The target is a pyruvate kinase C-terminal domain-containing protein from aphids (Aphidinae), possibly just one domain of it: MLCFQSKPKIDPAHAVSIGCVEVSFKCHAAAIIVITTSGLLAQLIARYRPRRPVLAIVRHGKSARKLSVWRNVIALQYIDPIENIWSKEIENRTRFAMDFGKRKGILHQGNLVLHMSCSKQNAGLTP

The starting binder is a nanobody: QVQLVESGGGLVQPGGSLRLSCAASGSISDIYKQGWYRQAPGEQRESVASMYYYGYIIYADSVKGRFTISRDNAKNTVALQMNSLKPEDTAVYYCHAAVLEGRILENYWGQGTQVTVSS

A model of the two together, with the target as the first chain:
């Protein structure tokens, strides 16, 4: 392994995305739930070609539309009230995605799901 | 494209009833969920009642037992029967549909209809 010799350095978002996809293979995840502001994290994960659907949860329809070009991504626009506490917002979006996955037959009881989220705030520089 | 048209709003006294109706037209091939949201002045829009394509229904706690959502599949019409209305129910009510269009779940909204509960 030559991780320390990369030129240029691997962007942390790319590294997390590669790792997410590899973990999804090894744990046989039924889906990857991605909570994202800009959609970038979901695009990076999709780029590394997971075998199971990526359920990308965004608030803006424009972001959902951009993500829908990826064959392995299902883009869900989340429209319920914004929570002031970020951890509660993540919980609500995760529950929404889990419910969607169950209702569409992507998820079943006992399935493993990977959850990816990146920002405590809507910071523009976070993945 | 999906168009949603609400009707049935108005002014009613506390304890009264109203029935809202929403007609959906356009490209409605895979409706995942339909329902009603409301927004009072100075507040965020909130879900009131939702019906999933397979018939599962969710109500906001504040309206359970008083409001009933129903659907006419032949006409793609969703109705909200609102009984025992309270001043707290005063809001603009919006029809909503979530439609799966390929790999994107799109959300569509009506123009809104005012419901006012006042003496």
């Amino acid at each position: 392994m030559l991780c320390f010799q990369s030129k240029p350095k691997i962007d942390p978002a790319h590294a997390v995305s590669i790792g997410c996809v590899e973990v999804s293979f090894k744990c046989h995840a039924a889906a990857i739930i991605v909570i994202t502001t800009s959609g970038l994290l979901a695009q990076l994960i999709a780029r590394y070609r997971p075998r199971r659907p990526v359920l990308a949860i965004v608030r803006h329809g424009k972001s959902a539309r951009k993500l829908s070009v990826w064959r392995n991504v299902i883009a869900l626009q989340y429209i319920d009230p914004i929570e002031n506490i970020w951890s509660k917002e993540i919980e609500n979006r995760t529950r929404f995605a889990m419910d969607f996955g169950k209702r569409k037959g992507i998820l079943h009881q006992g399935n493993l799901v990977l959850h990816m989220s990146c920002s405590k705030q809507n910071a523009g520089l976070t993945p | 494209q999906v168009q949603l048209v609400e009707s049935g709003g108005g002014l009613v006294q506390p304890g009264g009833s109203l029935r809202l109706s929403c007609a959906a037209s356009g490209s409605i091939s895979d409706i995942y969920k339909q329902g009603w949201y409301r927004q009072a002045p100075g507040e965020q829009r909130e879900s009131v009642a939702s019906m999933y394509y397979y018939g599962y229904i969710i109500y906001a706690d504040s309206v359970k037992g008083r409001f009933t959502i129903s659907r006419d599949n032949a006409k793609n019409t969703v109705a909200l029967q609102m009984n025992s209305l309270k001043p707290e129910d005063t809001a603009v009510y919006y029809c909503h549909a979530a439609v799966l269009e390929g790999r994107i779940l799109e959300n569509y909204w009506g123009q809104g209809t005012q419901v006012t509960v006042s003496s």

The site centres on a target strand, V73 to Q77, whose backbone pairs with the binder's CDR3. Around it, the target offers a helix and loop spanning A64 to R71, a loop from I79 to I82, and a helix carrying the aromatic F96 and F100 and the basic R103 and K104. Numbering is sequential along each chain, with no antibody scheme, and both chains happen to have an R103. All structures and effects on binding described here are computed, and none has been measured.

The first variant combines Y32R, Y56R and L105G. In the starting binder, Y32 in CDR1 lies against target F100 and R103, Y56 in CDR2 just grazes target R103, and L105 in CDR3 pairs its backbone with target A75 while its side chain meets L76 and F100. The combination is predicted to impair binding. No reliable pose emerges, so the new contacts are unknown. Glycine would remove a hydrophobic contact, and the arginines would face a basic helix, but these possible costs cannot be separated.

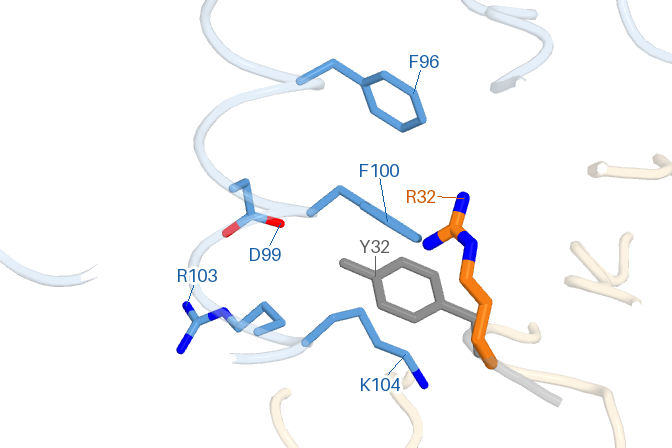
Y32R is overlaid on the earlier pose near target F96, D99, F100, R103 and K104, with the old side chain in gray, the new one in orange and target residues in blue. Throughout, dashed lines are the polar contacts of just the one model drawn; some don't hold up in repeat predictions, and the text doesn't count them.

Next, L100Y changes a CDR3 leucine that rests on target F100. It is expected to reduce affinity sharply relative to the starting design. The binder can no longer be placed with confidence, perhaps because a longer, rigid ring does not fit where leucine sits against the helix.

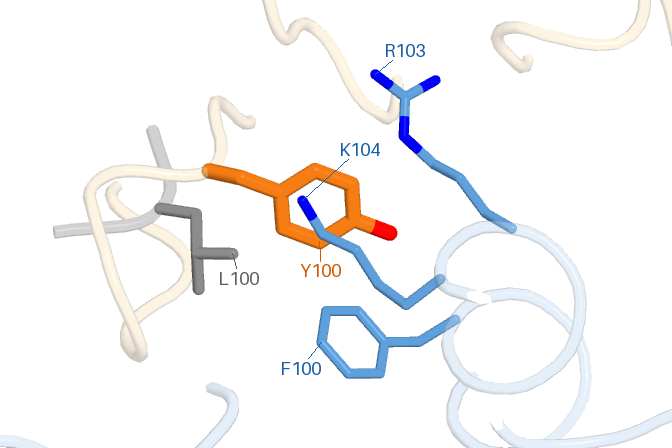
Binder L100Y is shown with target F100, R103 and K104.

Y53F removes the hydroxyl from a CDR2 tyrosine that hydrogen-bonds to the backbone of target R103. The change is predicted to be roughly neutral and is not kept. The phenylalanine lies against target R103 and K104, which suggests that the hydrogen bond is worth little or that ring packing makes up for it.

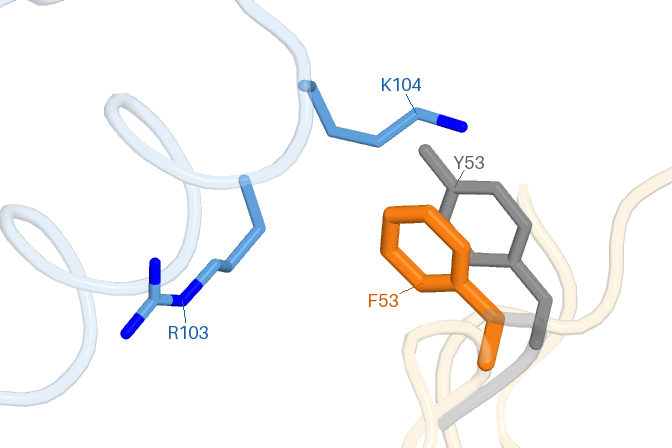
Binder Y53F is shown beside target R103 and K104.

R103L, L105F and N107D together alter the stretch of CDR3 that follows the target strand. Binder R103 hydrogen-bonds to the backbone of target S68 and W70, leans on R71 and V73, and pairs its own backbone with A75. Binder L105 sits against target L76 and F100, while N107 hydrogen-bonds to target Q77 and touches I79. This set is predicted to be deleterious, leaving the starting design as the running best. There is no dependable pose to inspect, though the loss of side-chain hydrogen-bond donors at binder positions 103 and 107 could matter, as could the extra bulk at 105.

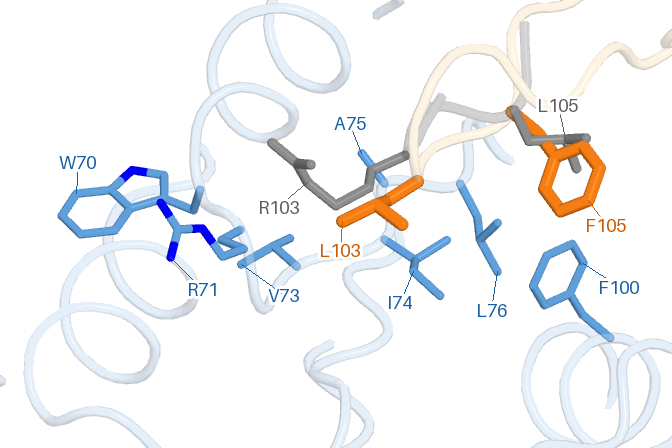
Binder R103L and L105F are overlaid on the earlier pose, with target W70, R71, V73 to L76 and F100.

E101D shortens an acidic CDR3 side chain that has no persistent contact with the target. It is predicted to improve binding, and this variant becomes the running best. The aspartate makes no lasting contact either, but its neighbours adjust: binder L105 and N107 gain backbone hydrogen bonds to target Q77, and binder E106 settles against target R65. Framework Y37 loses its hydrogen bond to target D80. The benefit is probably indirect, through a loop conformation that pairs better with the strand.

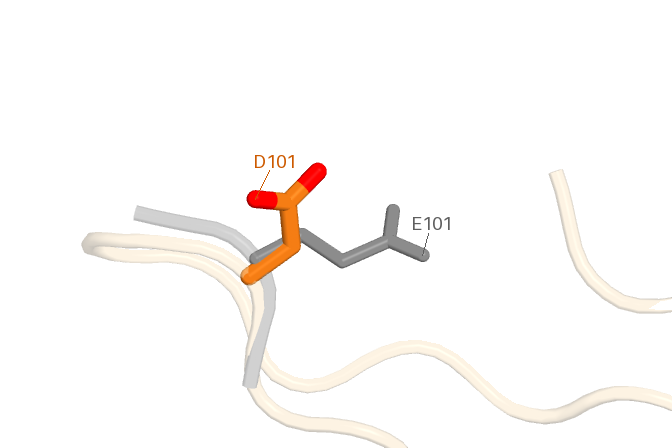
Binder E101D is shown with no target residue near enough to be drawn.

With E101D in place, the next variant adds Y53F, L100I and L105V. Binder Y53 bonds to the backbone of target R103, and L100 touches target F100 and K104. Binder L105 pairs with target A75 and Q77 and nestles among L76, F96 and F100. These changes are predicted to impair binding severely, and the pose becomes uncertain. Since Y53F alone made little difference earlier, suspicion falls on the leucine replacements. Both stay hydrophobic, but branching at the beta carbon may spoil the fit around target F100.

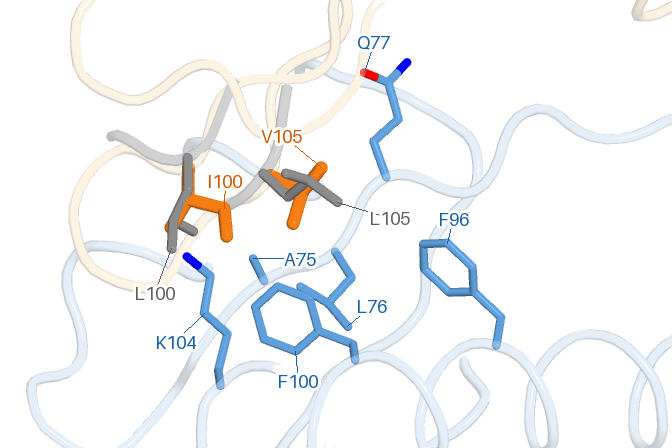
Binder L105V and L100I are overlaid on the earlier pose, with target A75 to Q77, F96, F100 and K104.

I104V trims a CDR3 residue that lies against target A64, R65 and S68. Affinity is expected to stay about the same, so the running best keeps isoleucine. Valine still reaches target A64 and S68 but no longer R65, while binder R103 gains hydrogen bonds to the backbone of target R71 and V73 and a contact with I74. The loss and the gains may simply offset each other.

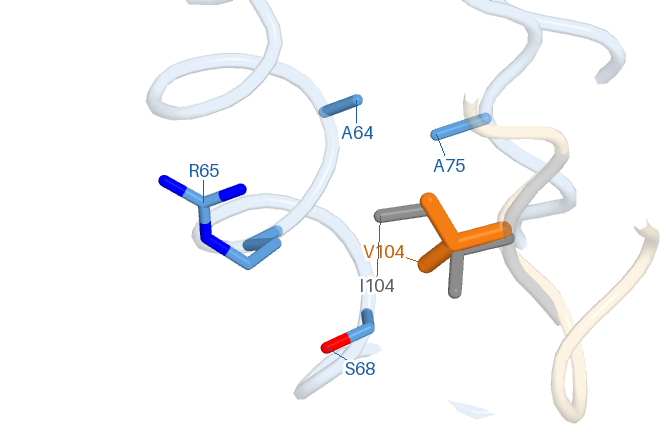
Binder I104V is shown with target A64, R65, S68 and A75.

R103M replaces the binder arginine that bonds to the backbone of target S68 and W70 and lies along R71 and V73. The change is predicted to be strongly deleterious, and it leaves no well-defined pose. Methionine keeps a long, flexible chain but lacks the guanidinium group, so hydrogen bonding to the target's backbone carbonyls is probably much of what arginine contributes.

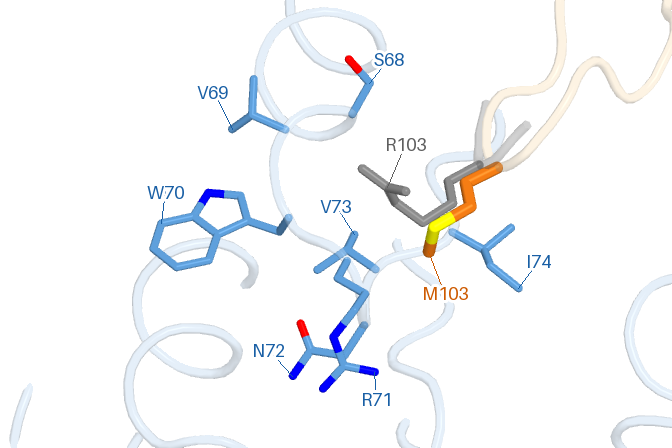
Binder R103M is shown against target residues S68 to I74.

Y32I changes the CDR1 tyrosine, which in the running best hydrogen-bonds to target D99 and rests against F100 and K104. A large loss of affinity is expected. The binding geometry is unresolved, but isoleucine has neither the hydroxyl nor the reach and flat face of the ring, and any of these could matter on this helix.

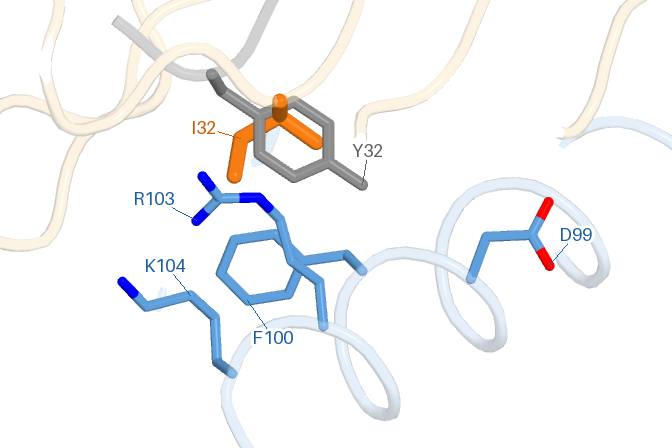
Binder Y32I is shown with target D99, F100, R103 and K104.

Another variant joins Y53F with L100W and L105K. The tyrosine bonds to the backbone of target R103, and both leucines contact target F100, with L105 also reaching L76 and F96. Together they are predicted to impair binding greatly, and no trustworthy pose results. Tryptophan may be too large, and lysine would bring a charge into a hydrophobic patch, although neither is tested alone.

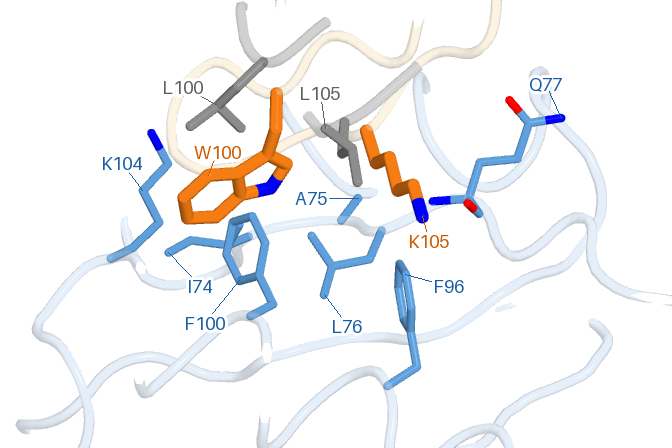
Binder L105K and L100W are overlaid on the earlier pose, with target I74 to Q77, F96, F100 and K104.

D30G, L100T and R103F involve different kinds of contact. Binder D30 forms a salt bridge with target K104, L100 sits on target F100 and K104, and binder R103 bonds to the backbone of target S68 and W70. The variant is expected to reduce affinity substantially. Its contacts cannot be assigned reliably, but it gives up an acid, some hydrophobic surface and a hydrogen-bond donor, and each loss could contribute.

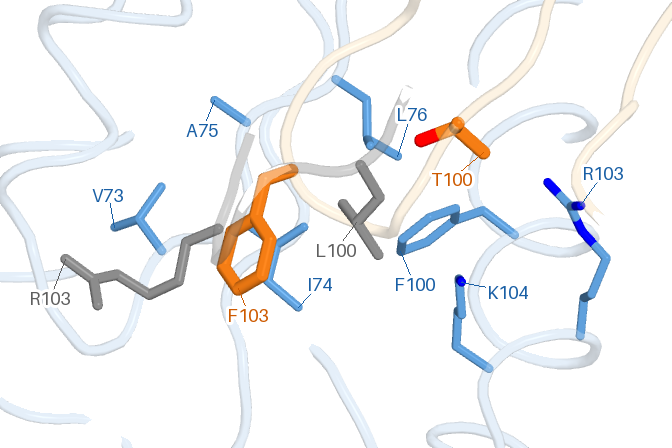
Binder R103F and L100T are shown with target V73 to L76, F100, R103 and K104.

R103E reverses the charge of the binder side chain that reaches the backbone of target S68 and W70. This is predicted to be highly deleterious, and the E101D design remains the running best. No convincing pose is found. Glutamate cannot donate hydrogen bonds to carbonyl oxygens and would likely be repelled by them, even with target R71 nearby.

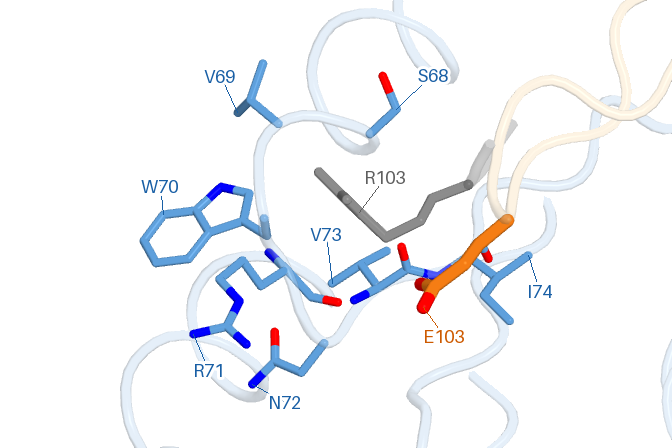
Binder R103E is overlaid on the earlier pose beside target S68 to I74.

Y56D changes a CDR2 tyrosine that has no stable target contact in the running best. It is expected to enhance affinity and is carried forward with E101D. The aspartate lies against target R103 and forms a salt bridge with it. In the framework, Y37 regains its bond to target D80, and Q44 gains packing against target P81 and I82. Meanwhile, binder Y53 loses its hydrogen bond to target R103, Y54 its packing on that residue, and E106 its packing on target R65. The likeliest source of the gain is the new charge pairing with the basic helix.

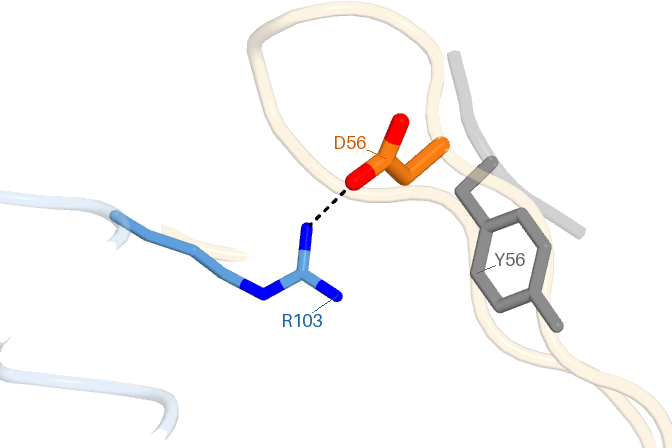
Binder Y56D is shown next to target R103.

On this new background, R103Y replaces the binder arginine, which still holds the backbone of target S68 and W70 and pairs with A75. It is predicted to impair binding severely. The tyrosine touches only target I74, and the nanobody shifts. Binder Y32 picks up contacts with target F96 and D99, Y37 moves from target I79 and D80 to P81, and Q44 loses its packing on P81. The arginine therefore seems to help set the position of the whole binder.

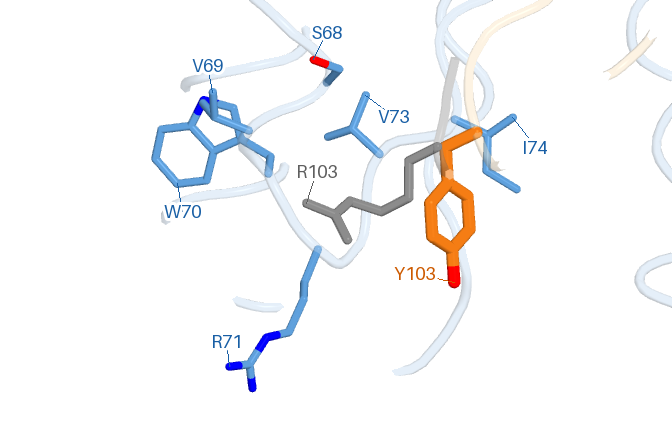
Binder R103Y is shown with target S68 to R71, V73 and I74.

I28D and K33R in CDR1, together with G55D in CDR2, alter residues that make no consistent contact with the target. The set is predicted to be beneficial, and all of it enters the running best. Binder R33 forms a salt bridge with target D80, while D28 and D55 find no regular partner. Binder E106 gains a salt bridge to target R65 and Y53 a contact with target K104, while D56 loses its packing on target R103 but keeps the salt bridge. R33 offers the most direct explanation, but the added acids may also suit the basic surface from a distance, so the credit cannot be assigned.

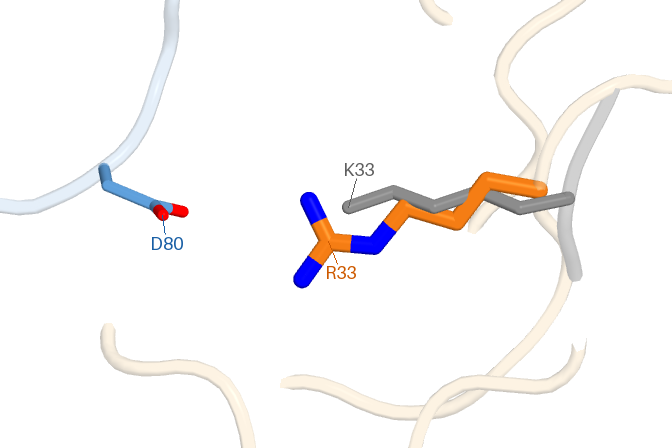
Binder K33R is shown with target D80.

Y32R, Y53W and R103Y are then tried together. Binder Y32 now bonds to the backbone of target F100 and lies against F100 and R103, and Y53 rests on target R103 and K104. Binder R103 keeps its bonds to target S68, W70 and A75. The combination is expected to reduce affinity greatly and is not kept. Its pose is indeterminate. R103Y was very costly alone and may be explanation enough, which leaves the effects of the other changes open.

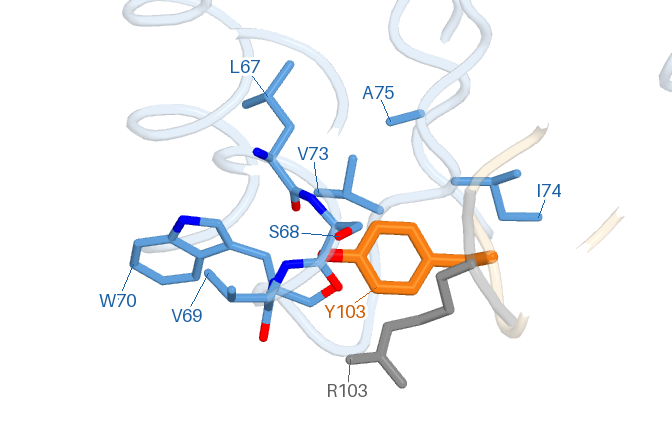
Binder R103Y is overlaid on the earlier pose, with target L67 to W70 and V73 to A75.

The best design overall carries I28D, K33R, G55D, Y56D and E101D. Its interface is modelled with confidence, and it is predicted to bind far better than the starting nanobody.

Its sequence is: QVQLVESGGGLVQPGGSLRLSCAASGSDSDIYRQGWYRQAPGEQRESVASMYYYDDIIYADSVKGRFTISRDNAKNTVALQMNSLKPEDTAVYYCHAAVLDGRILENYWGQGTQVTVSS

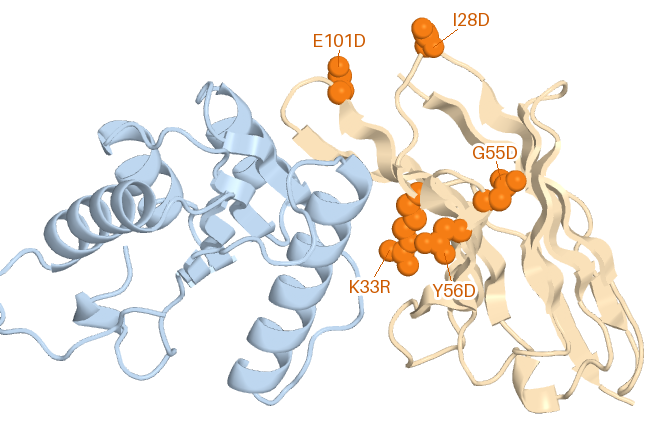
The final complex is shown with the target in pale blue, the binder in pale orange and the side chains that differ from the start as orange spheres.

Against this target, the predictions favor a CDR3 that pairs its backbone with target A75 and Q77 and presents arginine at binder position 103 to the backbone of target S68 and W70. Methionine, glutamate and tyrosine are each strongly disfavored there. Around target F100, the preferred binder residues are tyrosine at 32 and leucine at 100 and 105. Isoleucine at 32 and tyrosine at 100 are best avoided, while the case for L105 rests only on combined changes and its contacts. Binder position 53 tolerates phenylalanine, and 104 tolerates valine. Binder Y37, H96, N107 and W109 cover target I79, though none is tested alone.

The predicted gains come from positions around this core that had little or no contact. They favor aspartate at binder 101, probably for loop shape, and complementary charges at the rim: an acid at 56 facing target R103, alongside the existing D30 facing target K104, and, less certainly, arginine at 33 facing target D80.